Substitutions in a minibinder against gamma-glutamyl-gamma-aminobutyrate hydrolase

The starting design was an 89-residue, two-helix minibinder set against loops and strands of a bacterial gamma-glutamyl-gamma-aminobutyrate hydrolase. All structures and binding changes here are computed predictions, not experimental observations.

Target sequence: MPEHPARDTPRILEAMLPLIGIPLSLDDRERWRPGRRYLYLDELYPRAVEKAGGLPVLLPAHGNPREWADRIDALLIPGGDDLLPPSPYPESVSFTPTPQAQLRFDRALLKASLEQNRPALGICYGAQLLALHHSGQLHHHIPSDLPDANDHQLPETEGRHPIQIEPESRLKEVVESETTSVNSLHQQAIANPGRGMKVSARAPDGVVEAIEAIDRPFVLGVQWHPERLPGAAGQGLIQALVSAARRG

Starting binder sequence: MSLELVNRLEKHTRYSLKRDKERIAEYKKKVEDQKAQVKRDGTEAGKKKLREMRRQYRRMKRRAKRRGKKYGRQVRRLWRKAEEAERRQ

The two are predicted to dock like this:
């Protein structure tokens, strides 16, 4: 009578969860306490990774990005503050800029992770950073740059708009539909996805909603917030990132 | 596009147009505040700023009107297509 291997060495304990790197944000403007700086993150990001069967690791913005890229199985760049335009906007337009230390870390981490062929998902700010890494361009203020676009800062809980997904895209493989609805919490957008990247989804007003690498298995940026969304375009997308990490 | 997704687009468009009205009203208040400041101190810099704000206010109104017409036509077209597709099933 053969002994049951699972009793002595459970299959779950023998299989290491893929390590999903999530860079922390930096508060350098005293959002909580005067005189203090904080590393912070919306808890939904690591919870979505855990739910998808990944092991989230939260990376300090002042750490060594190359060392982290070597150790993680996939990269998830979360939403964040604004990216500053290269040219000034009207005085009535204000930005909440991403702290320079965070931006430097995130750019270096993204670069190193892609050089190590890690799967990557950029969310909102992270999608925009992915485009910039590939020499893309942003609309830094949708109302100024795309005057005919709808408002993309919708009510957080119930705000939705449709998107059209490119039929021959990694995103289509995940969502398994050419149309779906997503949340929207942004005032900046991708204008040009950059070299080696393509647009894989748009809103009906033409705003870019997703980009992806042409020649890589899983490098995607989405403008909505999948960590706050059920279904294939939400939690399902986080699951797809974790699944891509297992193959590495 | 399904009837459900067209309905979500219509809601999105209505929300966006409502936001336009709110932003225009907020900016009008800023114009009135600047007008009051100019009445109090009469500086040439203040008068120049007021003229620029009035131009921006007019641009905001024109843009909102144009956008409303564009999206009204888009939503009606999509509703017709979605209803036609449902009847064919």
């Amino acid at each position: 009578m053969p002994e049951h291997p699972a009793r002595d060495t459970p299959r779950i304990l023998e299989a290491m969860l893929p390590l999903i790197g999530i860079p922390l944000s930096l508060d350098d403007r005293e959002r909580w306490r005067p005189g203090r700086r904080y590393l912070y993150l919306d808890e939904l990001y690591p919870r979505a990774v855990e739910k998808a069967g990944g092991l989230p690791v939260l990376l300090p913005a002042h750490g060594n990005p190359r060392e982290w890229a070597d150790r993680i199985d996939a990269l998830l760049i979360p939403g964040g503050d604004d990216l500053l335009p290269p040219s000034p906007y009207p005085e009535s337009v204000s930005f909440t800029p991403t702290p320079q230390a965070q931006l430097r870390f995130d750019r270096a981490l993204l670069k190193a992770s892609l050089e190590q062929n890690r799967p990557a998902l950029g969310i909102c700010y992270g999608a925009q950073l992915l485009a910039l890494h590939h020499s893309g361009q942003l609309h830094h203020h949708i109302p100024s740059d795309l005057p005919d676009a709808n408002d993309h800062q919708l009510p957080e809980t119930e705000g939705r708009h449709p998107i059209q997904i490119e039929p021959e895209s990694r995103l289509k493989e995940v969502v398994e539909s050419e149309t779906t609805s997503v949340n929207s919490l942004h005032q900046q957008a991708i204008a040009n996805p950059g070299r080696g990247m393509k647009v894989s989804a748009r809103a009906p007003d033409g705003v870019v909603e997703a980009i992806e690498a042409i020649d890589r298995p899983f490098v995607l940026g989405v403008q909505w917030h999948p960590e706050r969304l059920p279904g294939a375009a939400g939690q399902g997308l986080i699951q797809a990132l974790v699944s891509a990490a297992r193959r590495g | 596009m399904s009837l459900e997704l067209v309905n979500r687009l219509e809601k999105h468009t209505r929300y966006s147009l409502k936001r336009d009205k709110e932003r225009i009203a907020e900016y009008k208040k800023k114009v009135e505040d600047q007008k009051a400041q100019v009445k109090r101190d009469g500086t040439e810099a203040g008068k120049k700023k007021l003229r620029e704000m009035r131009r921006q206010y007019r641009r905001m109104k024109r843009r909102a009107k144009r956008r409303g017409k564009k999206y009204g036509r888009q939503v009606r077209r999509l509703w017709r297509k979605a209803e036609e597709a449902e009847r064919r099933q």

The binder's Met1, Leu5 and Leu9 gathered around target Pro162. Further along helix 1, His12, Tyr15 and Ser16 lay against the target loop from Asn150 to Pro155, while Arg19 and Arg23 formed salt bridges with target Asp151. On helix 2, Arg63, Arg66, Arg67, Lys70 and Tyr71 lined the target's Pro147 to Asn150 stretch, and Gln74 reached the backbone of target Pro204. Each trial made substitutions in the best binder so far, called the template.

1. With Thr13 to Val and Arg67 to Lys, modelled binding moved sharply upward. Val13, like the threonine, only grazed target Asn150. Lys67 kept the hydrogen bond to the backbone of target Ala149 but rested against Asn150 instead of Asp148. Binder Arg19 and Tyr71 lost their packing on target Asp151 and Asp148, respectively. This trial alone could not divide the credit, and both substitutions entered the template.

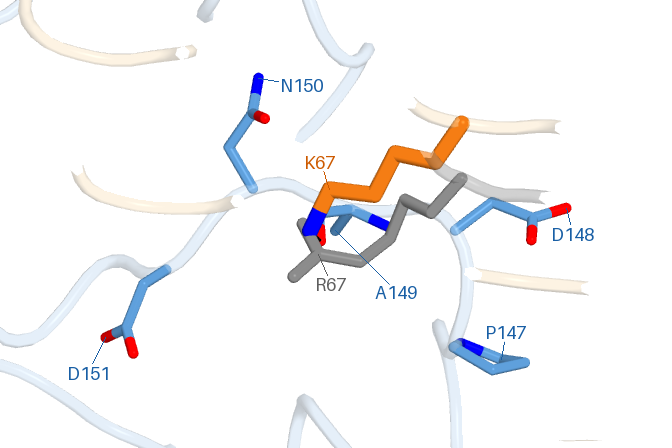
Binder Arg67 to Lys beside target Pro147 through Asp151, with the old side chain gray, the new one orange and target residues blue. Throughout, dashed lines are the polar contacts of just the one model drawn; the description keeps to bonds found in a majority of the models.

2. For Arg63 to Ile with Lys67 to Asn, the predicted outcome was a large loss of affinity. Arg63 had leaned on target Pro147, and Lys67 had reached target Ala149 and Asn150. The variant could not be placed reliably. Shorter side chains may have failed to span the gap from helix 2, though neither could be blamed individually.

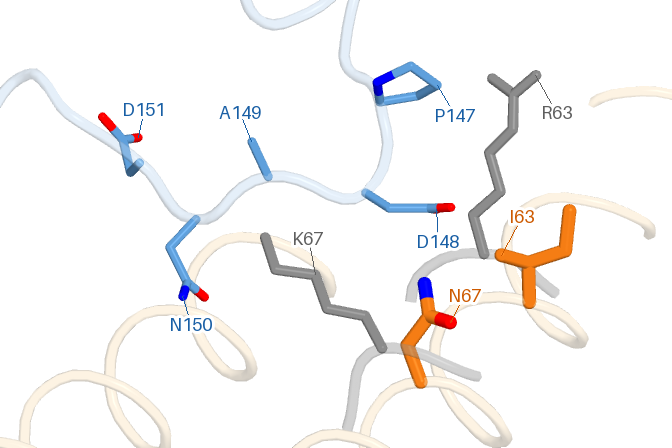
Binder Lys67 to Asn and Arg63 to Ile, overlaid on the template's pose near target Pro147 through Asp151.

3. After Arg19 to Lys and Lys67 to Arg, the binder was expected to bind more loosely. Lys19 only brushed target Asp151, where arginine had made a salt bridge. Arg67 touched target Asp148 and hydrogen-bonded to Asn150 and the Ala149 backbone. Either substitution could have contributed, and neither was kept.

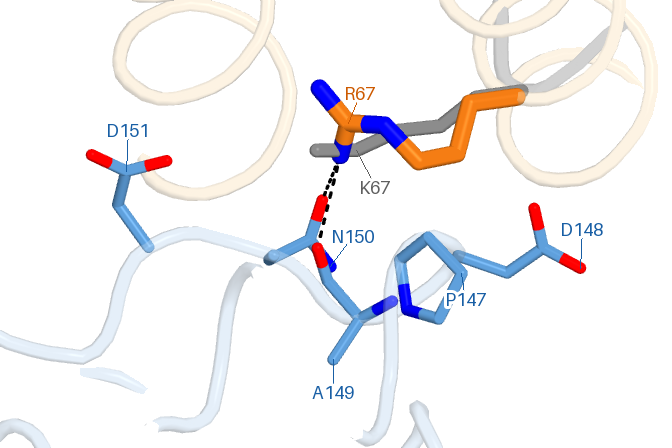
Binder Lys67 to Arg beside target Pro147 through Asp151.

4. With Lys67 to Arg alone, computed binding fell far below the template's. Arginine hydrogen-bonded to the backbones of target Pro147 and Ala149 but gave up lysine's packing on Asn150. Since both residues are positive, lysine's fit against this loop probably mattered more than an extra hydrogen bond. Lys67 stayed.

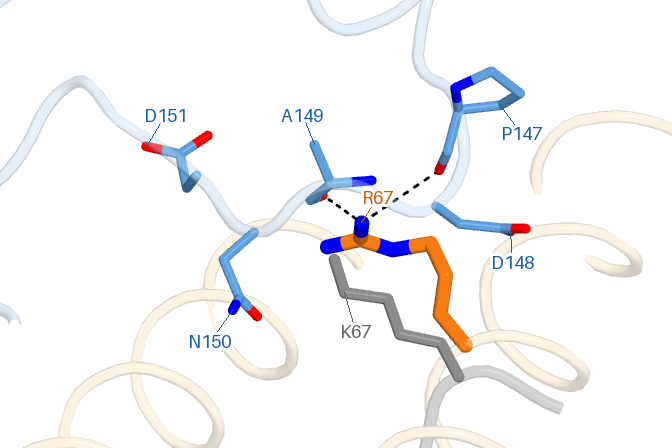
Binder Lys67 to Arg, with the target loop from Pro147 to Asp151.

5. Val13 to Leu with Gln89 to Arg gave a large predicted loss of affinity. Val13 had sat at the edge of target Asn150, while the binder's terminal Gln89 had no stable target contact. No dependable pose emerged. Leucine may have been too bulky, but the substitutions were not separated, and both were dropped.

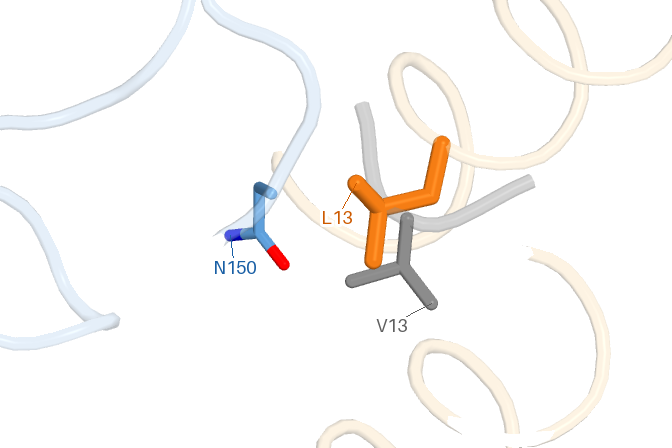
Binder Val13 to Leu near target Asn150.

6. After His12 to Glu, the model indicated much looser binding. His12 had nestled among target Asn150, Leu154 and His161 and hydrogen-bonded to the Asp151 backbone. The variant's placement was uncertain, but losing the ring and bringing a negative charge near target Asp151 could both have hurt.

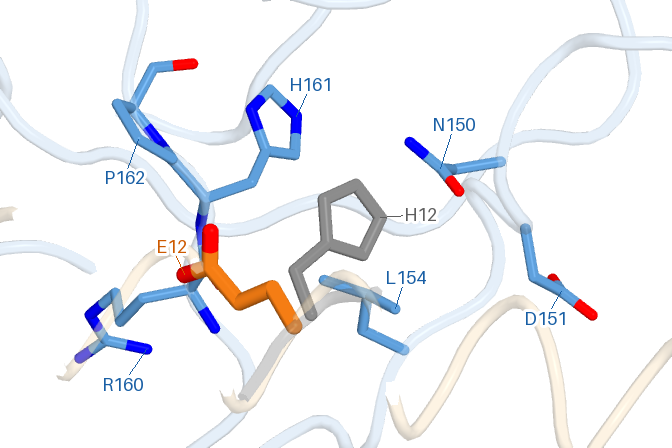
Binder His12 to Glu, overlaid on the template's pose among target Asn150, Asp151, Leu154 and His161.

7. Ser16 to Phe moved predicted binding steeply downward. The serine had fitted closely against target Asn150 and Asp151, hydrogen-bonding to the former and to the backbone of the latter. The model found no convincing arrangement for the variant. Phenylalanine has no hydroxyl and probably needed more room than the loop allowed.

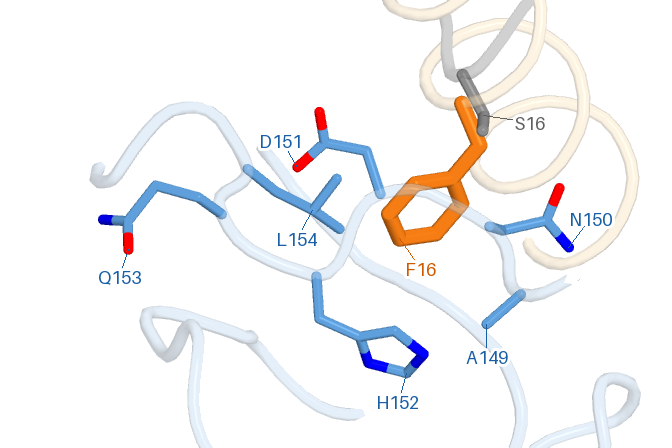
Binder Ser16 to Phe, overlaid on the template's pose beside target Ala149 through Leu154.

8. For Trp79 to Arg, the predicted outcome was a gain of affinity. Neither residue at this helix 2 position made lasting contact with the target, so the contacts did not explain the gain. Arg79 joined the template.

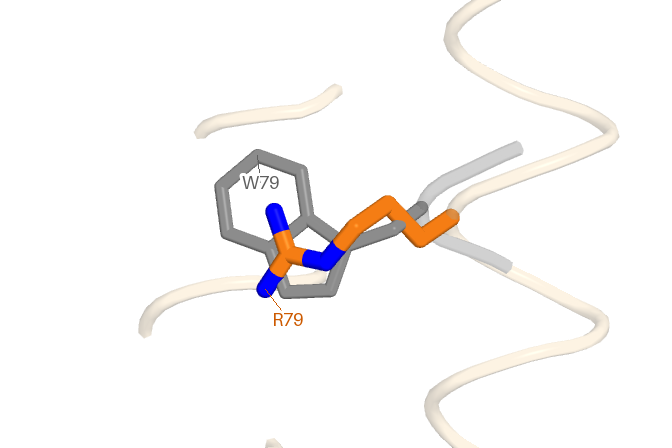
Binder Trp79 to Arg, with no target residue near enough to be drawn.

9. After Ser16 to His, the binder was expected to hold far more weakly. No reliable pose showed what became of serine's bonds to target Asn150 and Asp151. Histidine can form hydrogen bonds, so its failure alongside phenylalanine suggested that polarity could not make up for excess size.

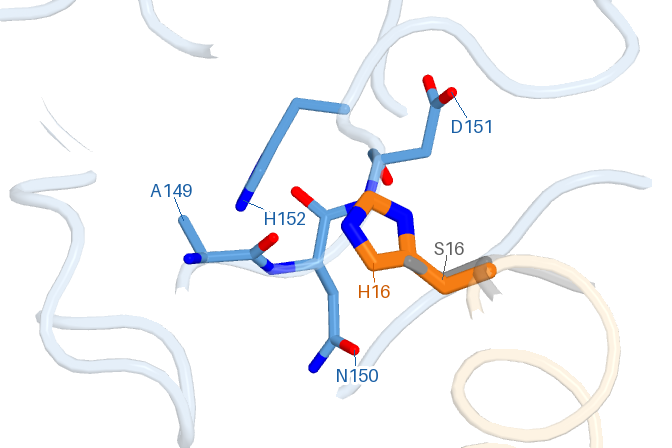
Binder Ser16 to His, overlaid on the template's pose beside target Ala149 through His152.

10. With Val13 to Thr, modelled binding moved downward. Both residues only skimmed target Asn150, leaving no contact change to explain it. They are similar in shape, so valine's nonpolar character may have suited this spot on helix 1. The reversal suggested that Val13 had contributed in trial 1, and it stayed.

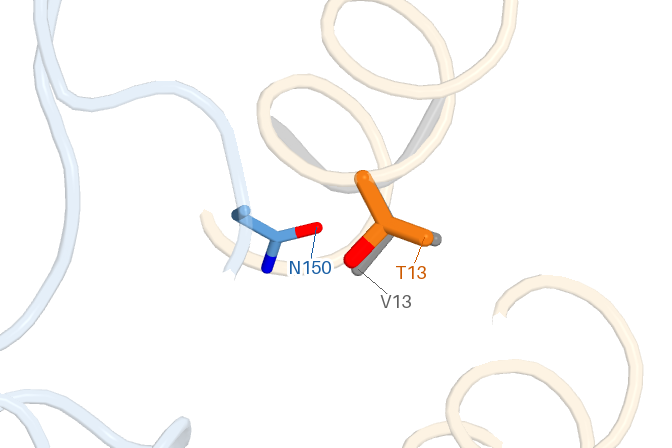
Binder Val13 to Thr near target Asn150.

11. Ser16 to Tyr with Lys67 to Leu brought a large computed loss of affinity. The pair removed the side chains that had hydrogen-bonded to target Ala149, Asn150 and Asp151, and the variant had no trustworthy placement. The loss fitted the earlier results for rings at position 16, but leucine's share was unknown.

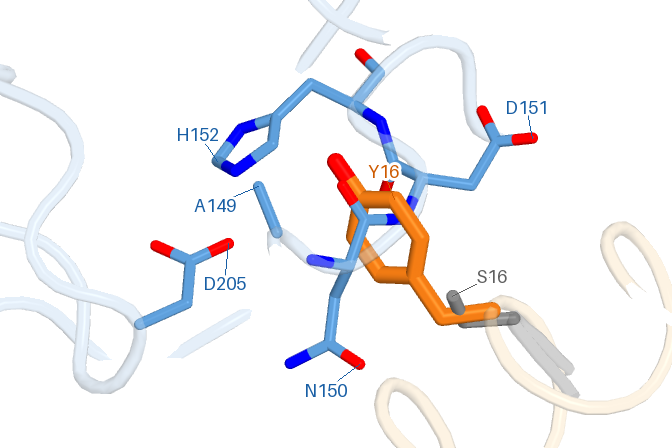
Binder Ser16 to Tyr, overlaid on the template's pose near target Ala149 through His152 and Asp205.

12. After Gln74 to Tyr, much looser binding was predicted. Gln74 had touched target Pro204 and hydrogen-bonded to its backbone. The complex could not be modelled with confidence, but a rigid ring may have been unable to reach that backbone as a flexible side chain could.

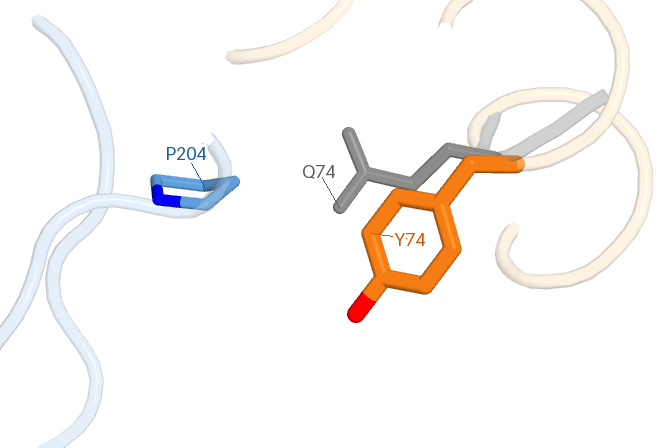
Binder Gln74 to Tyr, overlaid on the template's pose next to target Pro204.

13. Arg63 to Tyr sent computed binding far downward. Arg63 had rested on target Pro147, and the variant found no clear pose. As in trial 2, a positive charge was removed near an acidic target loop, so the position may have needed arginine's charge or flexible reach as well as its packing.

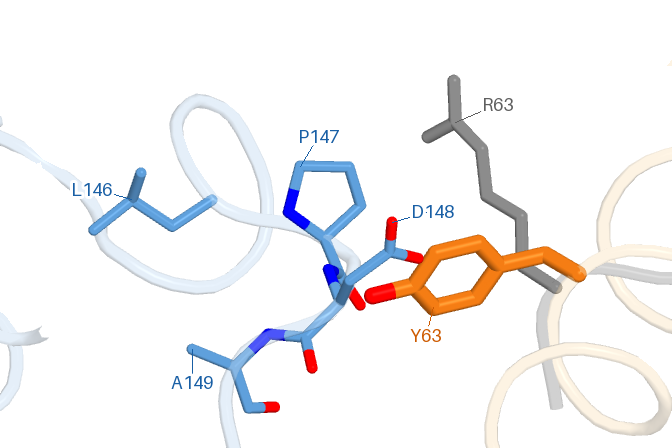
Binder Arg63 to Tyr, overlaid on the template's pose beside target Leu146 through Ala149.

14. For Arg8 to Ile, the prediction was a gain of affinity. Arg8 had contacted only target Arg160. Isoleucine kept that contact and added target His161, Pro162 and Ser181. It plausibly extended the nonpolar face formed by binder Leu5 and Leu9 while removing a meeting of like charges. Ile8 entered the template.

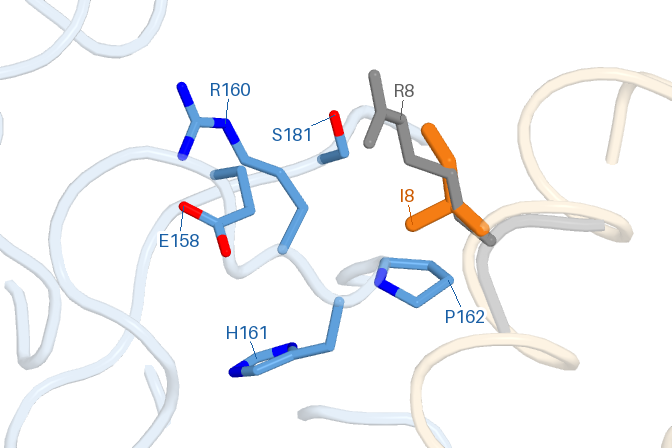
Binder Arg8 to Ile among target Glu158, Arg160, His161, Pro162 and Ser181.

15. After Leu9 to Met, the binder was expected to bind about as before. Methionine lay against target Pro162 and Pro204 as leucine had, although binder Gln74 lost its hydrogen bond to the Pro204 backbone. Either nonpolar side chain seemed to suit the two prolines, and the template kept Leu9.

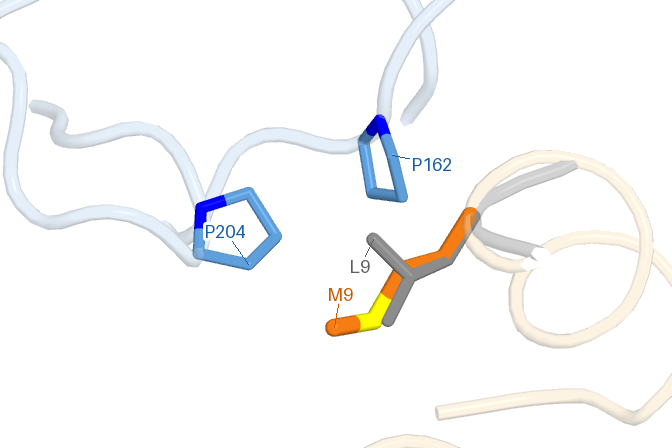
Binder Leu9 to Met beside target Pro162 and Pro204.

16. With Gln74 to Lys, modelled binding moved neither clearly up nor down. Lysine preserved the hydrogen bond to the backbone of target Pro204. Set beside the tyrosine result, this suggested that a flexible donor was what the position required. Gln74 stayed.

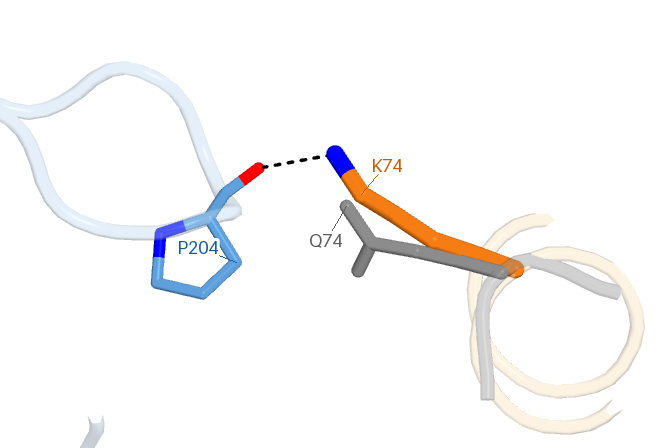
Binder Gln74 to Lys next to target Pro204.

17. For Leu9 to Glu with Ser16 to Gln, the predicted outcome was a loss of affinity. The binder took a different pose. Glu9 left target Pro162 and Pro204 for Leu103 and Arg107, forming a salt bridge with the latter, while Gln16 only grazed target Asp28 and Gln100. A charge against the prolines, a larger residue at position 16, or both may have disfavored the original site. Neither substitution was kept.

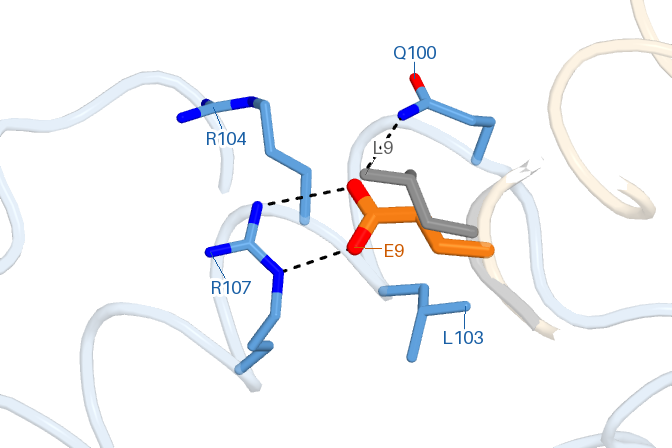
Binder Leu9 to Glu, with the template overlaid on the variant's pose near target Gln100, Leu103, Arg104 and Arg107.

The best design overall came from trial 14 and carried Arg8 to Ile, Thr13 to Val, Arg67 to Lys and Trp79 to Arg. Its predicted binding was far better than the starting design's, and its interface was modelled with confidence.

Final binder sequence: MSLELVNILEKHVRYSLKRDKERIAEYKKKVEDQKAQVKRDGTEAGKKKLREMRRQYRRMKRRAKRKGKKYGRQVRRLRRKAEEAERRQ

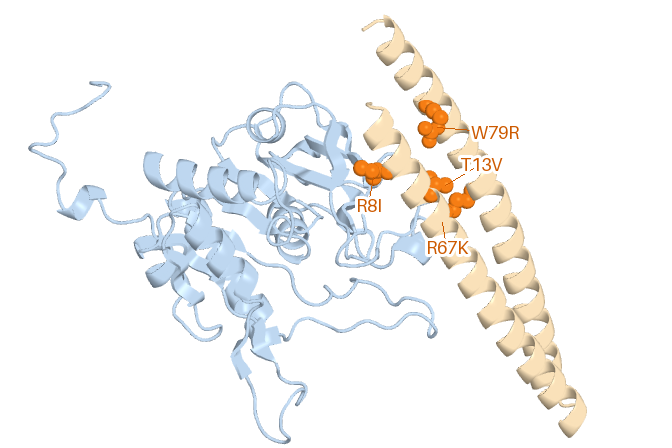
The whole final complex, with the target pale blue, the binder pale orange and side chains that differ from the start as orange spheres.

Against this target, the predictions favored a nonpolar start to the binder, with Met1, Leu5, Ile8 and Leu or Met at position 9 covering the surface around target Pro162. Along the target's Pro147 to Pro155 loop, they favored the binder's His12 ring, a small hydrogen-bonding Ser16, Arg63, and lysine over arginine at 67. Binder Arg23 and Arg66 supplied salt bridges there and Tyr15 and Tyr71 added packing, though none of these was varied. Position 74 did best with a flexible donor, Gln or Lys, for the backbone of target Pro204. Binder Val13 and Arg79 were preferred despite little or no contact. The predictions argued against glutamate at binder position 12, bulky residues at 16, threonine at 13, and tyrosine at 63 or 74.